Biochemist: The target is a YpoC-like domain-containing protein from Fictibacillus, possibly just one domain of it. Its sequence is: MLKIPESMRHPLFFGNEEQLKEGDADVPFLEELLFYNGMGSSPHPQQKQGIEAKFMKWEAASSVIRSFFSERNRKEARNPMIFQLSCFLQALMWCNGQPAGNLLGWKEEIQSLDIKPVNVIERLEMICSEPDHYHSYIQLNELFQELQKKVAAIKHNG

The starting design is a 68-residue minibinder: MVDLDRFDLNDEQRHELELFIKMLRVFVNSGNKESALRYFGHAQEGYADSPQPEAVREIVAEFEALMA

Structure prediction before any mutation:
């Protein structure tokens, strides 16, 4: 059983749950949950491989999610979109040296970040409100690409 | 701007284009021309296979003209 910290009990990702059973395949924010339950290392410091893994998860999933929208199957698209949104938030926070641990205050956390896509808060608000819409898929894909380029530029310059 | 009534849209298609227009306005209002133009191009590619590609192209062209 993984306890969900109060700051992470965001209804979009966890509904009204306060704990999760271990072993679920697509648990949002798994690395943070494991860390806060004493089961893993802090996920945010210098996690280059962890950030790249999130970009690869999107790349692997994006064509299947797009096919759900082409088939007008918004129900099947919803949960994969929510999971990938969690992966984007992890990559965003981790590349700024922070865990994705304050989901209830995510706008304030993102407002202060040095490394972020243009207009990221407005873009994420739209995805959070309607994750099962094709526009949110396009927007999330753009956000992943823009963040990936910004992360690559940090390595190149630093 | 682009009159969505010109296109034969069902309710779902109209809602998607209204969200698209709303986001394009966010980029225009930010004043970052380079980022806006990149987003317009990527968004247009993402809709290329949609049932409404002509509407998307007209919407993007209108916003690009505003940025000119």
């Amino acid at each position: 059983m993984l306890k969900i910290p109060e700051s992470m009990r965001h209804p979009l990702f966890f509904g009204n749950e306060e704990q999760l059973k271990e072993g679920d395949a697509d648990v949002p924010f798994l690395e943070e949950l494991l860390f806060y339950n004493g089961m893993g290392s802090s996920p945010h410091p210098q996690q280059k491989q962890g950030i790249e893994a999130k970009f690869m998860k999107w790349e692997a999933a994006s064509s299947v999610i797009r096919s759900f929208f082409s088939e007008r199957n918004r129900k099947e698209a919803r949960n994969p979109m929510i999971f990938q949104l969690s992966c984007f938030l992890q990559a965003l926070m981790w590349c700024n040296g922070q865990p994705a641990g304050n989901l209830l205050g995510w706008k304030e956390e993102i407002q202060s970040l040095d490394i972020k896509p243009v207009n990221v808060i407005e873009r994420l608000e739209m995805i959070c409100s309607e994750p099962d819409h094709y526009h949110s898929y396009i927007q999330l894909n753009e956000l992943f690409q823009e963040l990936q380029k910004k992360v690559a530029a940090i390595k190149h310059n630093g | 701007m682009v009159d969505l009534d010109r296109f034969d849209l069902n309710d779902e298609q109209r809602h998607e284009l209204e969200l698209f227009i709303k986001m394009l306005r966010v980029f225009v209002n930010s004043g970052n021309k380079e980022s806006a133009l990149r987003y317009f191009g990527h968004a247009q590619e993402g809709y290329a296979d949609s049932p409404q590609p002509e509407a998307v192209r007209e919407i993007v062209a209108e916003f690009e003209a505003l940025m000119a």

Where does it sit?

Structural biologist: On a largely helical surface. The binder's first helix lies against target residues including Arg123, Met126 and His135, while its second reaches Tyr134, Ile138 and Glu142. All structures and binding effects here are inferred by computation, not observed.

Biochemist: The first round is H42P, in the second helix. What happens?

Structural biologist: Predicted binding is much weaker. Binder His42 rests on target Glu142 and hydrogen-bonds to it. Proline cannot donate that bond and may strain the helix; no reliable pose emerges.

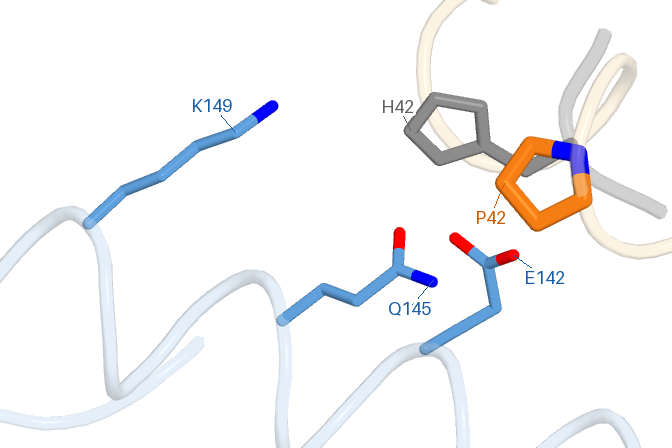
H42P overlaid on the parent pose near target Glu142, with the old side chain gray, the new one orange and target residues blue. Each close-up shows one of several predicted models, with close polar atoms joined by dashes; only those that persist from model to model count as bonds in the text.

Biochemist: And S35N+R38K, in the same helix?

Structural biologist: A predicted gain, making this the parent sequence. Binder Arg38 sits near target Lys149, a possible repulsion, whereas Lys38 has no steady contact. Asn35, like serine, only grazes target Val118, while binder Phe27 gains packing against Val118 and Asn119. Neither mutation can take sole credit.

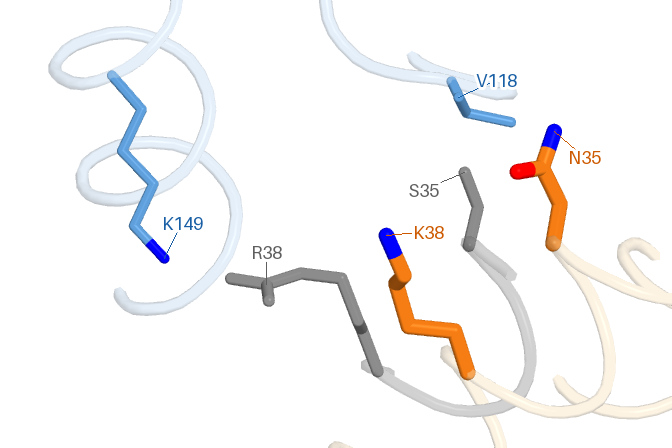
S35N+R38K with target Val118 and Lys149.

Biochemist: What about V26T, in the first helix?

Structural biologist: It is predicted to bind far worse, with no trustworthy placement. Binder Val26 nestles against target Asn119 and Glu122. Threonine keeps the branched shape but trades a methyl for a hydroxyl, which may suit that snug contact poorly.

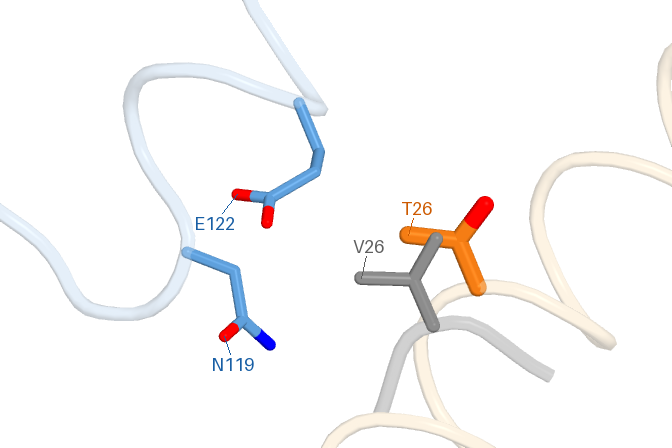
V26T with target Asn119 and Glu122.

Biochemist: H15N+Y47Q?

Structural biologist: Greatly inferior by the score, and the pose becomes uncertain. Binder His15 hydrogen-bonds to target Glu130 and touches His133; binder Tyr47 bonds to target His135 and leans on Ile138. Amides can still form hydrogen bonds, but probably cannot replace the packing of rings.

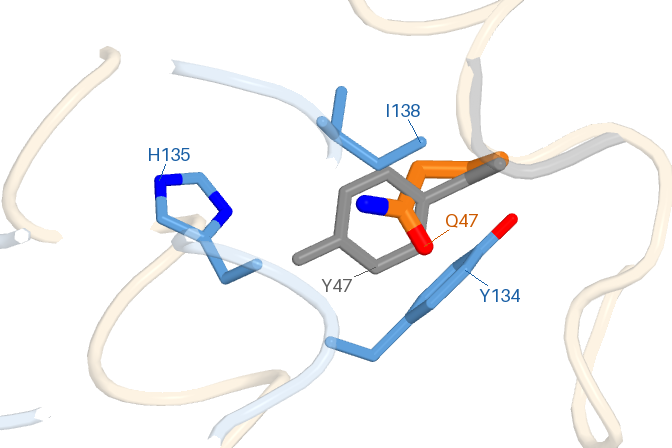
Y47Q overlaid on the parent pose near target Tyr134, His135 and Ile138.

Biochemist: How does F27L+Y39W fare?

Structural biologist: A large predicted loss, without a dependable pose. Binder Phe27 covers target Val118, Asn119 and Arg123, and binder Tyr39 hydrogen-bonds to target Gln139. Leucine offers less surface, and tryptophan is bulkier and lacks the hydroxyl; either could be responsible.

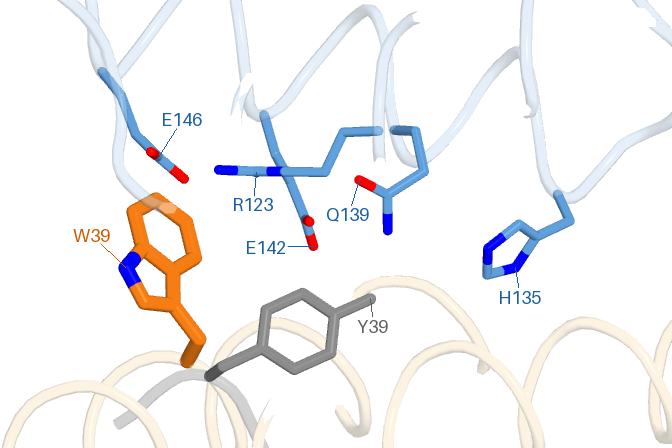
Y39W overlaid on the parent pose near target Arg123, Gln139 and Glu142.

Biochemist: And F20L+V26S+D49T?

Structural biologist: Predicted binding is weaker. Binder Leu20 still meets target His135, but Ser26 swaps packing for hydrogen bonds to target Asn119 and Glu122. In the binder's loop, Asp49's salt bridge with target Arg66 becomes a hydrogen bond from threonine. Binder Leu19 also leaves target Glu130. The new bonds apparently do not repay these losses.

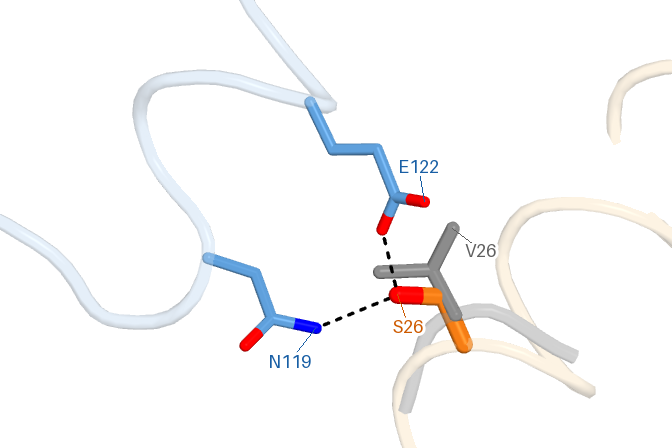
V26S with target Asn119 and Glu122.

Biochemist: Next is E16M+F27W.

Structural biologist: That is predicted to be very harmful, and the binder has no clear placement. Methionine cannot make the hydrogen bonds from binder Glu16 to the backbone of target Tyr134 and His135. Tryptophan might also crowd the space beside target Arg123.

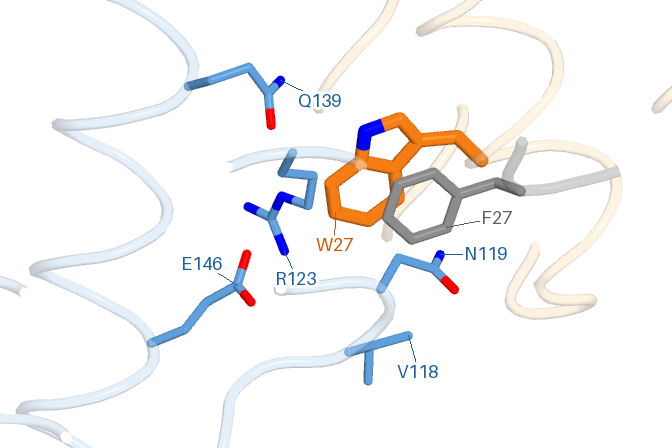
F27W with target Val118, Asn119 and Arg123.

Biochemist: What does N35S+V56I do?

Structural biologist: It is inferior by the score. Binder residue 35 still just brushes target Val118, and residue 56, in the third helix, stays off the interface. Binder Phe27 loses target Asn119, while binder Met23 gains target Gln139. This hints that Asn35 helps indirectly, but V56I clouds the comparison.

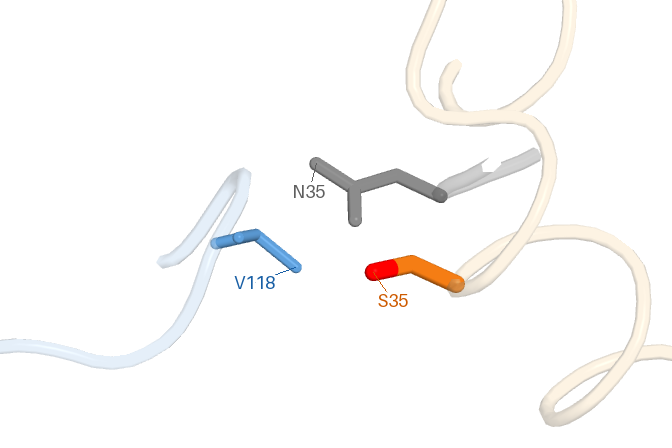
N35S with target Val118.

Biochemist: And A43V, in the second helix?

Structural biologist: Predicted binding is much stronger, and this becomes the parent sequence. Binder Ala43 has no steady contact, whereas valine reaches target His135, probably filling a gap with nonpolar surface. Binder Met23 and Phe27 now touch target Gln139. Binder Glu16 gives up its earlier hydrogen bonds and uses its own backbone to bond to His135.

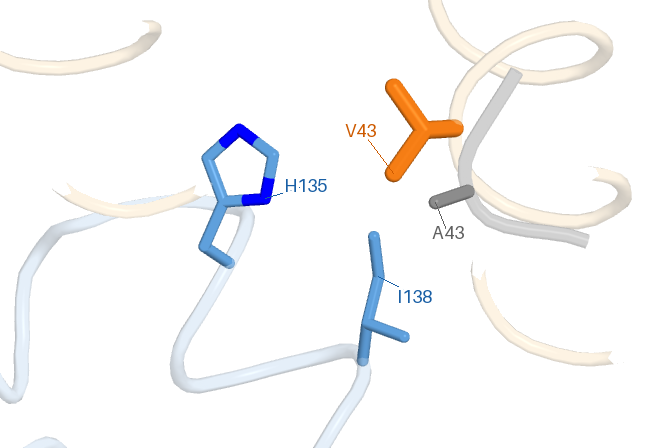
A43V with target His135 and Ile138, the old binder overlaid on the new pose.

Biochemist: How about G46Y, a turn further along?

Structural biologist: A large predicted loss, with no convincing pose. Binder Gly46 only skims target Arg66 and Tyr134, so a large ring may not fit there in this arrangement.

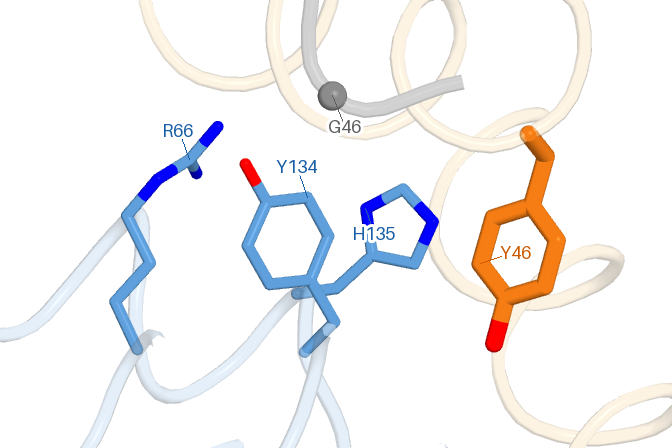
G46Y overlaid on the parent pose near target Arg66, Tyr134 and His135.

Biochemist: And G41A+H42P+G46Y?

Structural biologist: Together they are predicted to bind better, giving a new parent sequence. Binder Tyr46 lies against target Phe69, Arg72 and Tyr134. It hydrogen-bonds to the Phe69 backbone, and its own backbone bonds to Arg72. Binder Pro42 keeps target Ile138 but drops Glu142, and Ala41 makes no steady contact. H42P and G46Y each incur a large predicted loss alone, H42P in an earlier background. Perhaps proline reshapes the helix so the ring fits, though Ala41 may also contribute.

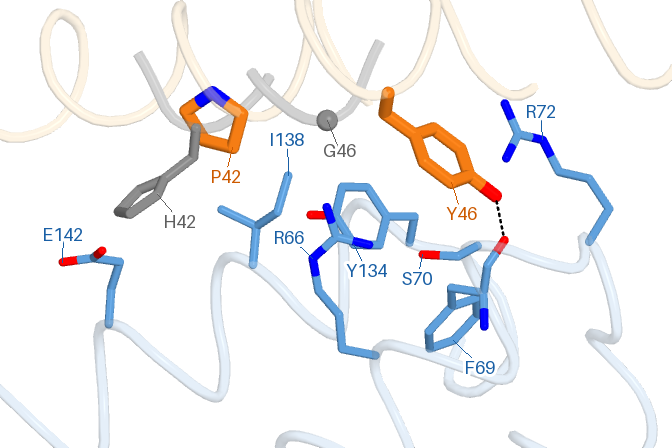
H42P and G46Y with target Phe69, Arg72, Tyr134 and Ile138.

Biochemist: What about E16R+M23Q+Y39R?

Structural biologist: Far inferior by the score, with the pose unresolved. Binder Met23 lies across target Arg123, Met126 and Gln139; binder Tyr39 now bonds to target His135 and touches Ile138. Polar replacements may spoil that packing, and Arg39 could face repulsion from Arg123. E16R also reverses a charge beside His135, so the cause is unclear.

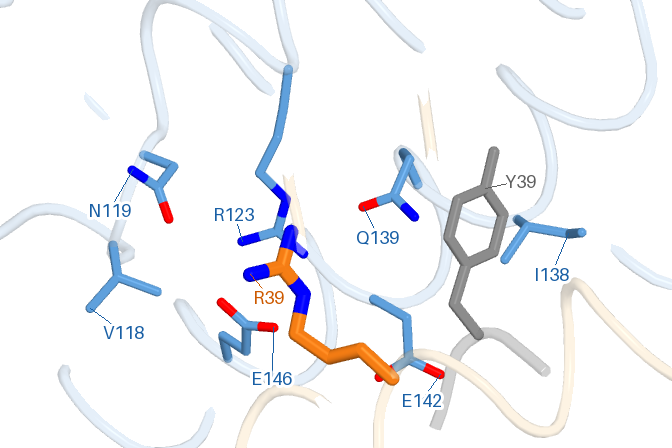
Y39R overlaid on the parent pose near target Arg123, Ile138 and Gln139.

Biochemist: P53A+R57K, in the third helix?

Structural biologist: The pair is predicted to be helpful and joins the parent sequence. Neither position steadily touches the target, before or after. Binder Ser50 gains a hydrogen bond to target Arg72, while binder Tyr39 loses packing on target His135. The effect is presumably indirect, perhaps through the neighboring loop.

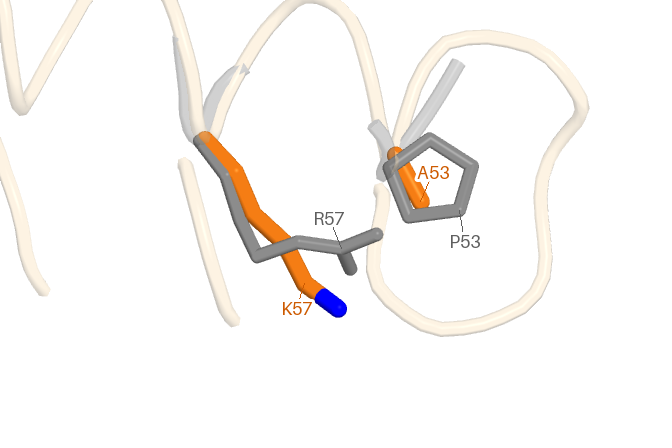
P53A+R57K, with no target residue close enough to draw.

Biochemist: And L19F+P42A?

Structural biologist: It is predicted to bind worse. Binder Leu19 fits among target Met126, Glu130, His133 and His135, whereas phenylalanine keeps only Glu130 and His133. Binder Ala42 still touches target Ile138, but binder Glu16 and Met23 each lose a contact. The flat ring may fit less well, although removing proline could matter too.

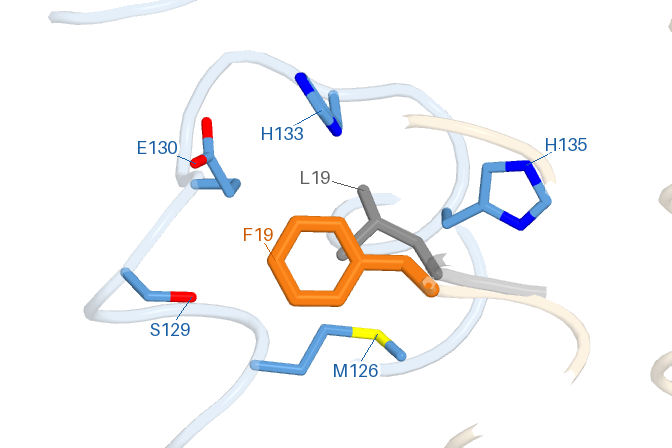
L19F with target Met126, Glu130, His133 and His135.

Biochemist: What does Y47W give?

Structural biologist: Predicted binding is essentially unchanged, so the parent sequence stays. Binder Tyr47's hydrogen bond to target His135 gives way to tryptophan packing against Tyr134 and His135, and binder Ser50 loses its bond to target Arg72. Added packing seems to offset the lost bonds.

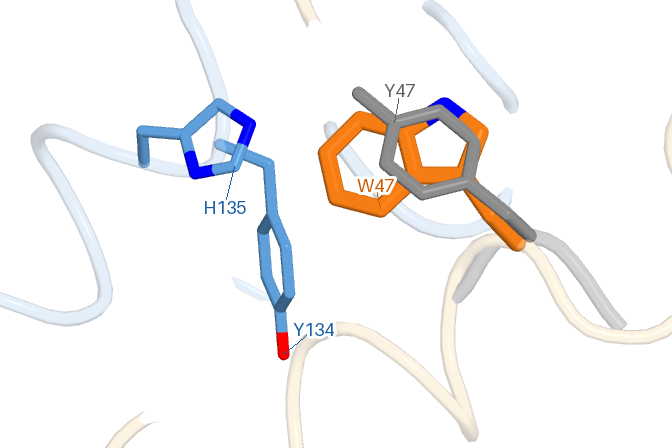
Y47W with target Tyr134 and His135.

Biochemist: E12D+F27Y?

Structural biologist: It is predicted to be harmless but no gain, and is not kept. The shorter binder Asp12 loses Glu12's salt bridge to target Arg74. Binder Tyr27 retains packing on target Asn119 and Arg123 and adds hydrogen bonds to Arg123 and Gln139. The effects may cancel, or both may be small.

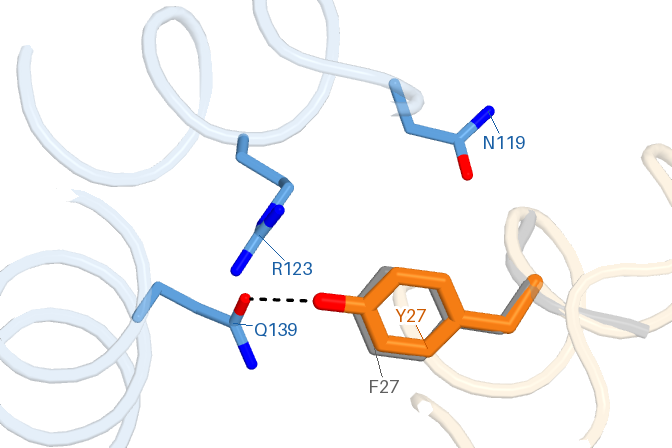
F27Y with target Asn119, Arg123 and Gln139.

Biochemist: And Y46L?

Structural biologist: Predicted binding is weaker. Leucine holds only target Tyr134, losing Phe69 and Arg72, and binder Ser50 releases Arg72 too. Tyrosine's reach and hydroxyl appear to matter beyond simple hydrophobicity.

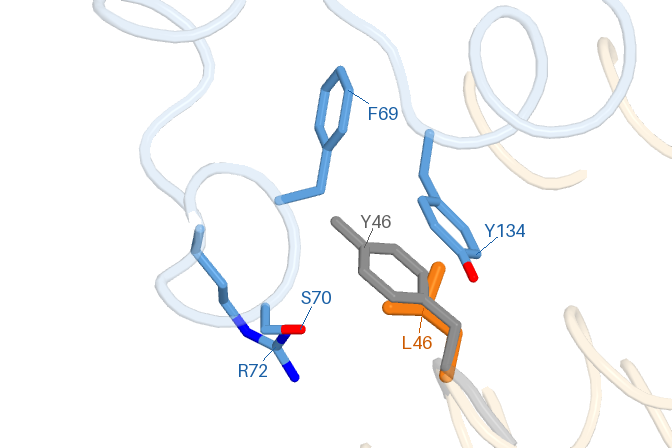
Y46L with target Phe69, Arg72 and Tyr134.

Biochemist: How does F20N+F27S fare?

Structural biologist: A large predicted loss, leaving no credible pose. Binder Phe20 rests on target His135, and binder Phe27 on target Asn119, Arg123 and Gln139. Small polar side chains probably leave both patches uncovered.

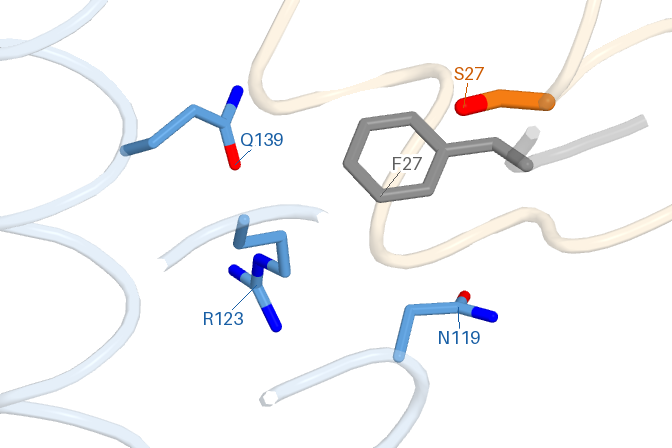
F27S overlaid on the parent pose near target Asn119, Arg123 and Gln139.

Biochemist: Which design is best overall?

Structural biologist: The one carrying S35N+R38K+G41A+H42P+A43V+G46Y+P53A+R57K. It is far superior to the start by the score, with a confidently modelled interface: MVDLDRFDLNDEQRHELELFIKMLRVFVNSGNKENALKYFAPVQEYYADSPQAEAVKEIVAEFEALMA

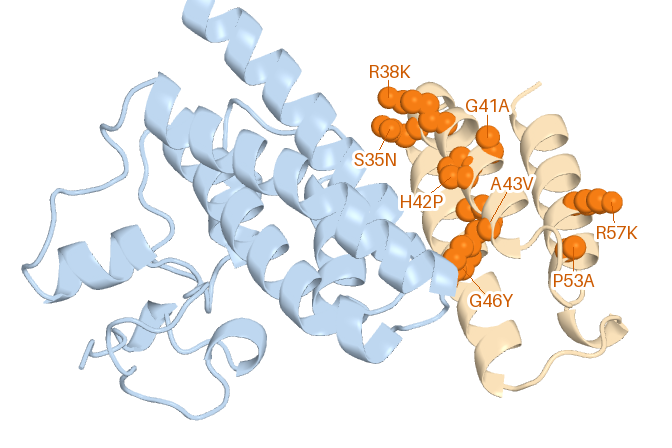
The final complex, with the target pale blue, the binder pale orange and the changed side chains as orange spheres.

Biochemist: So what does this target want from a binder?

Structural biologist: The predictions favor nonpolar packing around target His135 and Met126, from binder Leu19, Phe20, Met23 and especially Val43. They favor valine at binder position 26, phenylalanine or tyrosine at 27, tyrosine at 39, and tyrosine or tryptophan at 47. Binder Tyr46 extends the interface to target Phe69 and Arg72, but is favored only alongside Ala41 and Pro42.

Polar contacts complete the modelled interface: binder His15 with target Glu130, Asn35 with Glu146, Lys38 with Glu142 and Ser50 with Arg72. The predictions argue against polar replacements at the packed positions, leucine at 46, and introducing Pro42 or Tyr46 alone. Since many mutations come in groups, the evidence for individual side chains is firmest at binder positions 26, 43, 46 and 47.